# Tuning a minibinder against a Sunxiuqinia TonB-like protein

The target is a TonB-like protein from Sunxiuqinia.

Target sequence: MKTQRITMMVVAFFMMTGLVAAGETESAVNMAKKELYQEIKTCFKDDINKPFNYFYQNNINRVDDRVQICFVVDHDQSLRIVRLRCDDPDARDYVKHVFKNRTLTADSVLVGKAYIVNMTLRYGAK

Starting binder sequence: MELEEILAKLEDAYENGKLTEEVVEELLDLLRSSPGYTEANYAFLADLIKHIKEHSYSVIISN

Predicted complex (target, then binder):
Amino acid sequence: MKTQRITMMVVAFFMMTGLVAAGETESAVNMAKKELYQEIKTCFKDDINKPFNYFYQNNINRVDDRVQICFVVDHDQSLRIVRLRCDDPDARDYVKHVFKNRTLTADSVLVGKAYIVNMTLRYGAK
Amino acid sequence: MELEEILAKLEDAYENGKLTEEVVEELLDLLRSSPGYTEANYAFLADLIKHIKEHSYSVIISN
């Protein structure tokens, strides 16, 4: 009786742990991507939501552009831009500035692959 | 109080959506009474405050 209950509890634990690990691996990748995109969004919002921001410092009065950012996650978990597609050189330089000067890292599960973020960036007088 | 401390107060108020006219007047008054006061530092702070009031931004990420 006690031995059978202990055996069932151990088997259930391993099965639950195995299911969680398998589901967590697939879900962990998808969650890590979602968190990375949210971190990038927050990073740019926090950077631009400063009184002494890049645009003020560089006398840039207006930017209205759509930027496609292609980056890889290197072995040190940092993000490296491999391609930028946009129309405005000020938007291009700003995105490069943020990636260079802000710490952006990704979960290790994302290492060694490329990702794409599409960003609409607007700044200007009202 | 030093200019850097006043700028930090400005940043905190601005970033948290709490930069009221009362806070602006307080920050300008703090600089006027500061041992580090210069006309250049005051003009800089006033210009920065004017700039942030006159500009808006948005960042949208779509995937």
């Amino acid at each position: 009786m006690k031995t059978q209950r202990i055996t069932m509890m151990v088997v259930a634990f391993f099965m639950m742990t195995g299911l969680v690990a398998a589901g967590e691996t697939e879900s962990a990748v998808n969650m890590a991507k979602k968190e990375l995109y949210q971190e990038i969004k927050t990073c740019f919002k926090d950077d631009i939501n400063k009184p002494f921001n890049y645009f003020y410092q560089n006398n840039i009065n207006r930017v209205d552009d759509r930027v496609q950012i292609c980056f890889v996650v290197d072995h040190d978990q940092s993000l490296r831009i491999v391609r930028l597609r946009c129309d405005d050189p000020d938007a291009r330089d700003y995105v490069k500035h943020v990636f260079k000067n802000r710490t952006l890292t990704a979960d290790s599960v994302l290492v060694g692959k490329a990702y794409i973020v599409n960003m609409t960036l607007r700044y200007g007088a009202k | 109080m030093e200019l850097e401390e006043i700028l930090a107060k400005l940043e905190d108020a601005y970033e948290n959506g709490k930069l009221t006219e009362e806070v602006v007047e307080e920050l300008l008054d703090l600089l006027r009474s500061s041992p580090g006061y210069t006309e250049a530092n005051y003009a800089f702070l006033a210009d920065l405050i004017k700039h942030i009031k006159e500009h808006s931004y948005s960042v949208i990420i779509s995937n």

All structures and binding outcomes described here are computed predictions, not measurements.

## Design 1: D47F

With D47F, predicted affinity falls sharply. Asp47, in the binder's third helix, hydrogen-bonds to target Tyr56. Phenylalanine cannot make that bond and needs more room, either of which may explain why the variant has no reliable placement on the target. The starting design remains the incumbent.

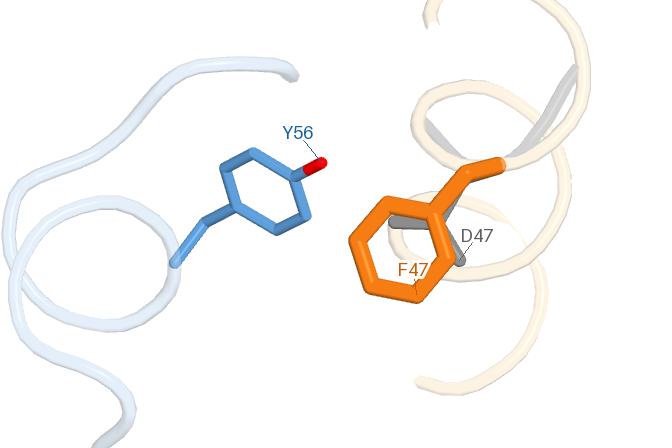
D47F laid onto the earlier pose near target Tyr56, with the old side chain gray, the new one orange and the target blue. Only one of the repeated predictions is pictured each time, with dashes for its possible hydrogen bonds; some don't hold up in repeat predictions, and the text doesn't count them.

## Design 2: I60L

I60L leaves predicted binding essentially unchanged and is not kept. Position 60 lies in the binder's strand and pairs with target Thr120 through a backbone hydrogen bond, which leucine preserves. An added contact between binder Phe44 and target Tyr56 brings no evident benefit.

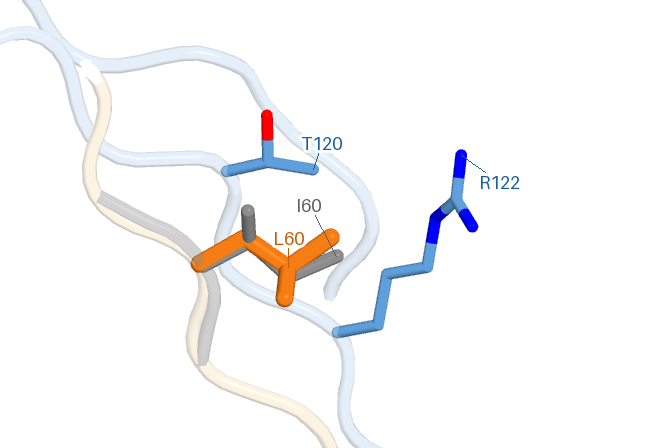
I60L beside target Thr120 and Arg122.

## Design 3: Y14S

Y14S greatly reduces predicted binding. In the incumbent, Tyr14 of the binder's first helix rests against target loop residues Asn49 and Lys50. Serine retains a hydroxyl but is probably too short to replace the ring's packing, and the modelled complex becomes uncertain.

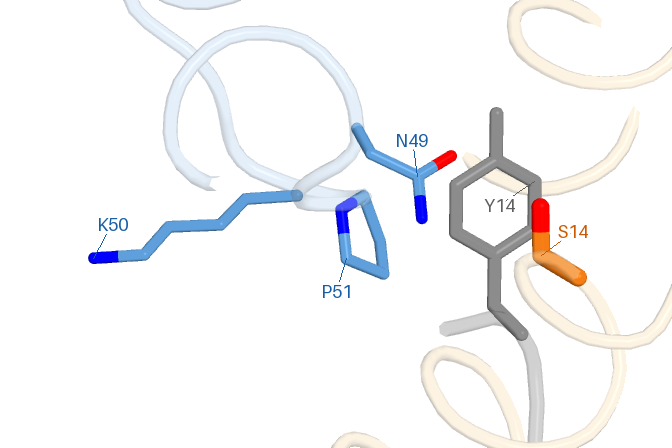
Y14S with target Asn49, Lys50 and Pro51.

## Design 4: S56Y

Predicted affinity falls with S56Y. This strand position keeps its backbone bond to target Gly124 and its contact with Lys126, and the ring adds packing against Gly124 and Ala125. Meanwhile, binder Tyr57 loses contact with target Tyr123. The bulk may disturb how the strand sits, though the contacts do not establish this.

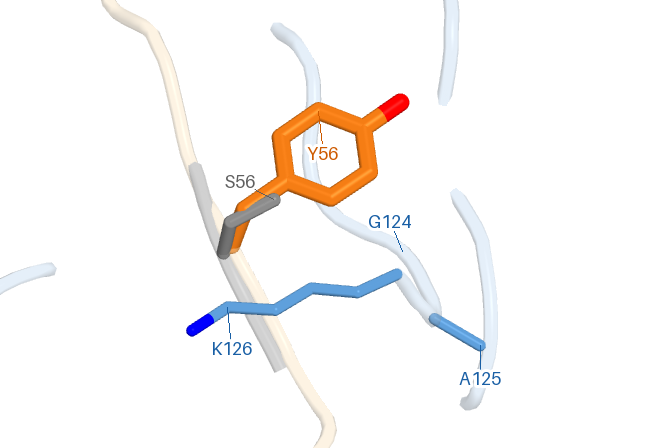
S56Y alongside target Gly124, Ala125 and Lys126.

## Design 5: L48R

The substitution L48R causes a large fall in predicted affinity. Leu48, in the binder's third helix, nestles among target Pro51, Phe52 and Tyr56. Arginine brings a long, charged side chain to this largely nonpolar patch, a likely mismatch, and no dependable binding arrangement emerges.

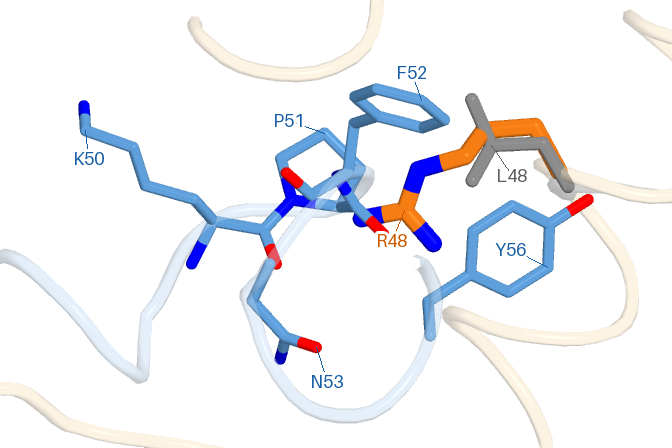
L48R laid onto the earlier pose, near target Pro51, Phe52 and Tyr56.

## Design 6: H55Y/S58W

Predicted binding is much reduced by H55Y/S58W. In the incumbent's strand, His55 lies against target Tyr123 and Gly124, while Ser58 pairs with the backbone of target Arg122. Both substitutions add bulk, but the variant's placement is too uncertain to interpret, and neither can be blamed individually.

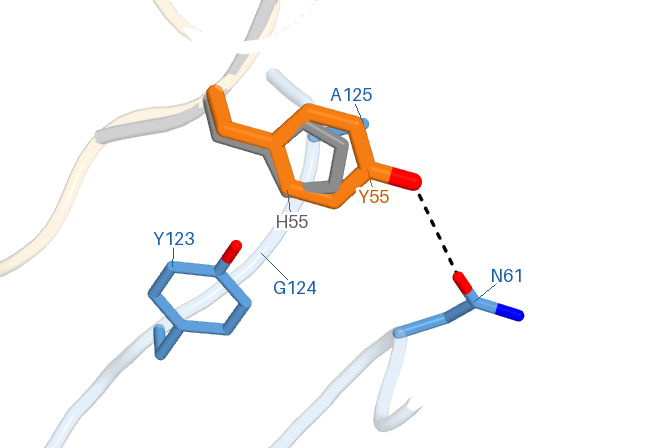
H55Y near target Tyr123, Gly124 and Ala125.

## Design 7: L48Y

With L48Y, predicted affinity drops steeply. Leucine's fit against target Pro51, Phe52 and Tyr56 gives way to a poorly defined complex. Tyrosine is uncharged, so charge alone cannot explain both this result and that of arginine. Both replacements are larger and more polar than leucine, suggesting a snug, nonpolar site.

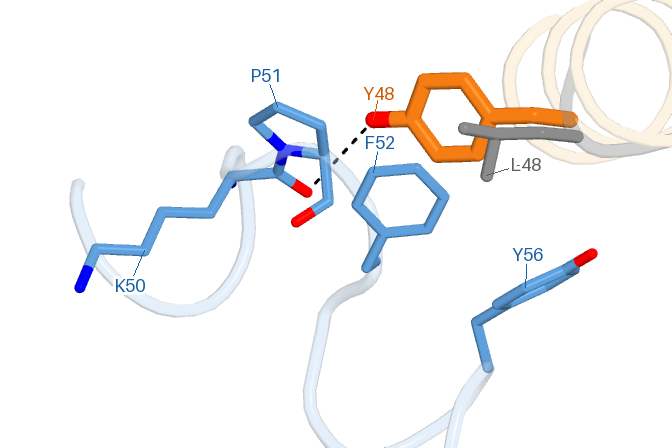
L48Y among target Lys50, Pro51, Phe52 and Tyr56.

## Design 8: E11D/I61F

Predicted affinity rises with E11D/I61F, and this design becomes the incumbent. In the binder's first helix, Asp11 touches target Pro51 as glutamate did. On the strand, Phe61 keeps isoleucine's contacts with target Ile40, Lys41, Val117 and Met119 and also reaches target Phe44.

The ring may fill this hydrophobic pocket better, but the two substitutions' effects cannot be separated. Elsewhere, binder Phe44 meets target Tyr56, and binder Asn63 bonds to the backbone of target Asn118. Binder Tyr57 loses target Tyr123, as in design 4, so that loss need not prevent a gain.

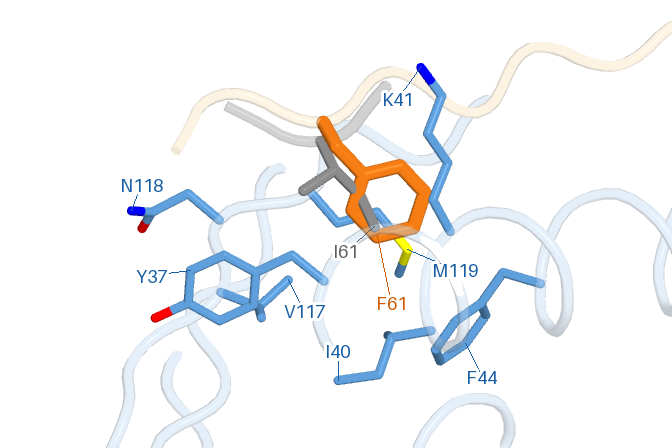
I61F with target Ile40, Lys41, Phe44, Val117 and Met119.

## Design 9: I52A

I52A improves predicted binding and is carried forward. The smaller side chain, in the binder's third helix, still touches target Pro51. Binder Asp11 shifts from target Pro51 to Lys50, binder Glu15 loses its salt bridge to that lysine, and binder Phe61 loses target Ile40. Trimming the side chain may let the target loop settle more comfortably, although the contacts offer no clear explanation.

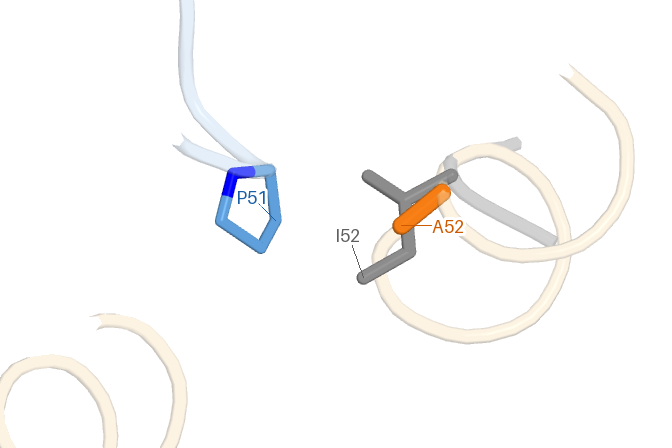
I52A next to target Pro51.

## Design 10: E15Q

With E15Q, predicted affinity rises, giving a new incumbent. Binder Glu15, in the first helix, lies against target Asn49 and Lys50 but no longer forms a salt bridge. Glutamine gives up the Lys50 contact, stays against Asn49 and hydrogen-bonds to its backbone. Unlike glutamate, an amide can donate a hydrogen bond to a backbone carbonyl, which plausibly accounts for the gain.

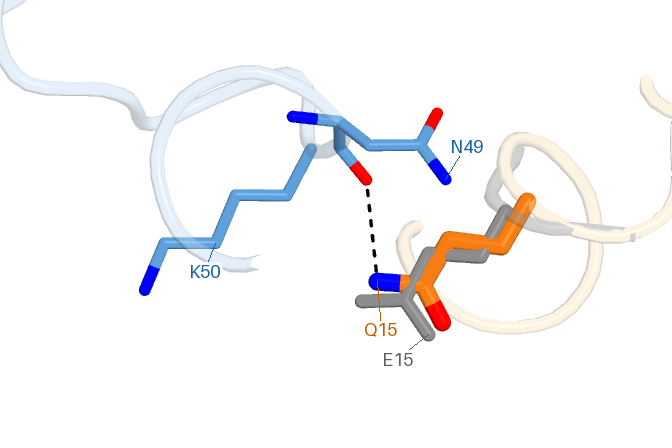
E15Q beside target Asn49 and Lys50.

## Design 11: S58Q

Predicted binding is about the same with S58Q, so the incumbent stays. Glutamine keeps the strand's backbone pairing with target Arg122 and adds a side-chain hydrogen bond to it, while binder Asp11 loses target Lys50. The new bond may do little more than replace bonds to water.

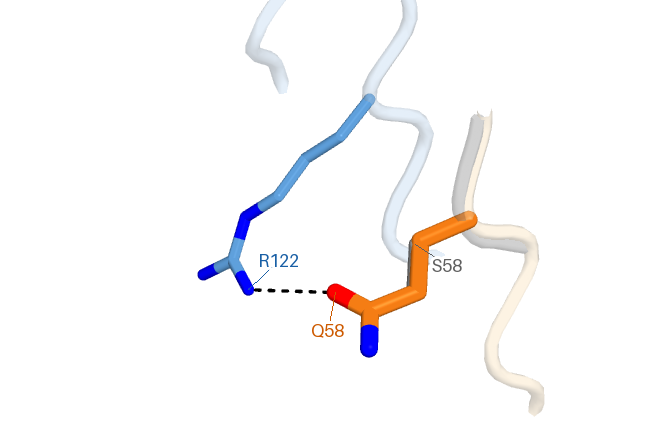
S58Q opposite target Arg122.

## Design 12: Y14Q

Y14Q lowers predicted affinity substantially. The incumbent's Tyr14 spans target Asn49, Lys50 and Pro51, whereas glutamine misses Lys50. Binder Gln15 and Tyr57 both lose their hydrogen bonds to target Asn49, with Gln15 turning to the backbone of target Asp46. The tyrosine therefore seems to help position the loop for its neighbors.

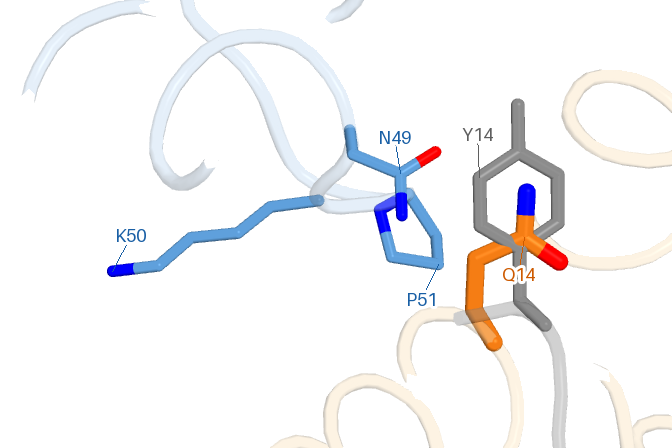
Y14Q against target Asn49, Lys50 and Pro51.

## Design 13: S56A

After S56A, predicted binding is effectively unchanged, and serine is retained. Alanine preserves both the backbone bond to target Gly124 and the contact with Lys126. The hydroxyl appears dispensable, and the earlier tyrosine result suggests that small size matters more.

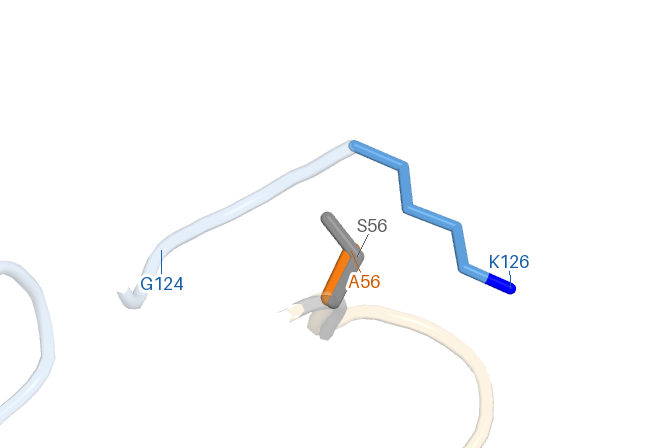
S56A with target Gly124 and Lys126.

## Design 14: L10I

Predicted affinity falls sharply with L10I. Both side chains reach target Pro51 from the binder's first helix, so the contacts do not explain the result. Isoleucine branches closer to the backbone and favors helices less than leucine does, which might upset local packing.

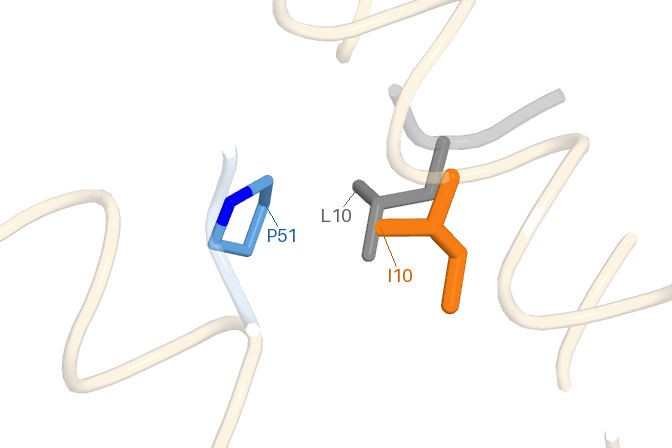
L10I beside target Pro51.

## Design 15: Y14H

Y14H leaves predicted binding greatly reduced. Histidine touches target Pro51 and bonds to the backbone of Asn49, but gives up tyrosine's packing against Asn49 and Lys50. As with glutamine, binder Gln15 and Tyr57 lose their hydrogen bonds to target Asn49.

New contacts from binder Val59 to target Phe44 and Leu121, and from binder Phe61 to target Ile40, do not compensate. The results at position 14 all suggest that this loop needs tyrosine's size and shape.

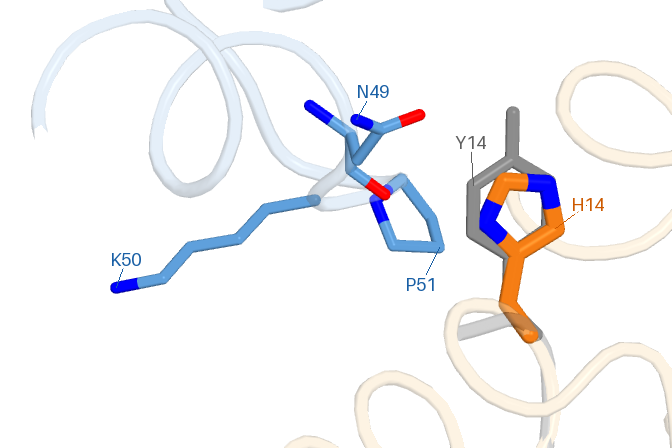
Y14H near target Asn49, Lys50 and Pro51.

## Design 16: S58Y

S58Y reduces predicted binding. The backbone bond to target Arg122 persists, and the ring adds packing against target Thr120 and Arg122. Nothing in these contacts accounts for the decline, but as at binder position 56, touching more of the target does not guarantee a gain.

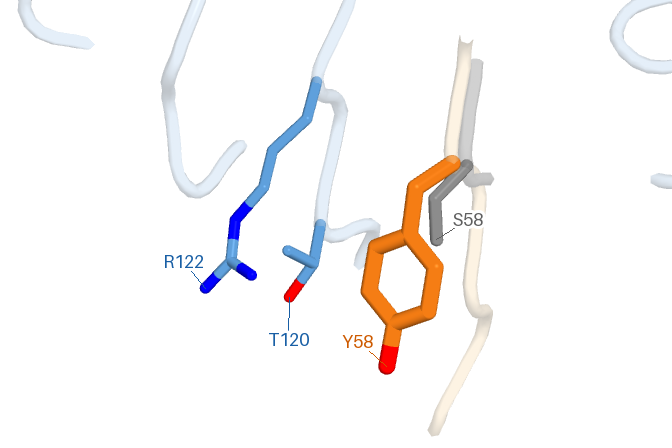
S58Y alongside target Thr120 and Arg122.

## Design 17: L48W/F61L

With L48W/F61L, predicted affinity falls far below the incumbent's. Tryptophan may crowd target Pro51, Phe52 and Tyr56, while leucine may underfill the space among target Lys41, Phe44, Val117 and Met119. The complex cannot be modelled reliably, and either substitution or both could be responsible.

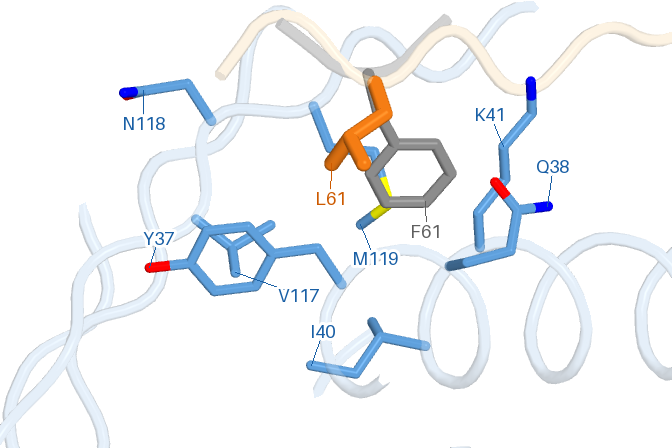
F61L with target Ile40, Lys41, Val117 and Met119.

## The resulting binder

The best overall is design 10, which carries E11D/E15Q/I52A/I61F. Its predicted binding is greatly improved over the start, and its interface is modelled with confidence.

Final binder sequence: MELEEILAKLDDAYQNGKLTEEVVEELLDLLRSSPGYTEANYAFLADLIKHAKEHSYSVIFSN

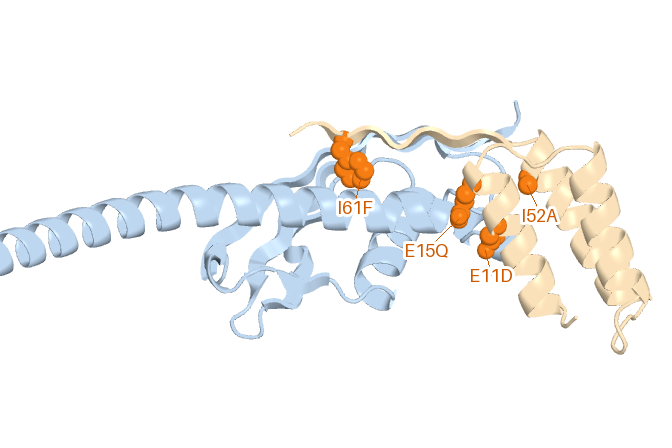
The final complex, with the target pale blue, the binder pale orange and the substituted side chains as orange spheres.

## What this target wants from a binder

The predictions favor a strand whose backbone pairs binder positions 56, 58, 60 and 62 with target Gly124, Arg122, Thr120 and Asn118. Serine or alanine suits 56, serine or glutamine suits 58, and isoleucine or leucine suits 60. Between these, hydrophobic side chains face the target: binder Val59 meets target Ile48 and Met119, and binder Phe61, adopted together with Asp11, reaches target Phe44, Val117 and Met119.

Around the target loop from Asn49 to Phe52, the favored binder residues are leucine at 10 and 48, tyrosine at 14, a hydrogen-bond donor such as glutamine at 15, and a small alanine at 52. Binder Asp47 and Tyr57 supply hydrogen bonds to target Tyr56 and Asn49, respectively.

On the binder, the predictions argue against isoleucine at 10, smaller residues at 14, phenylalanine at 47, larger and more polar residues at 48, and tyrosine at 56 or 58.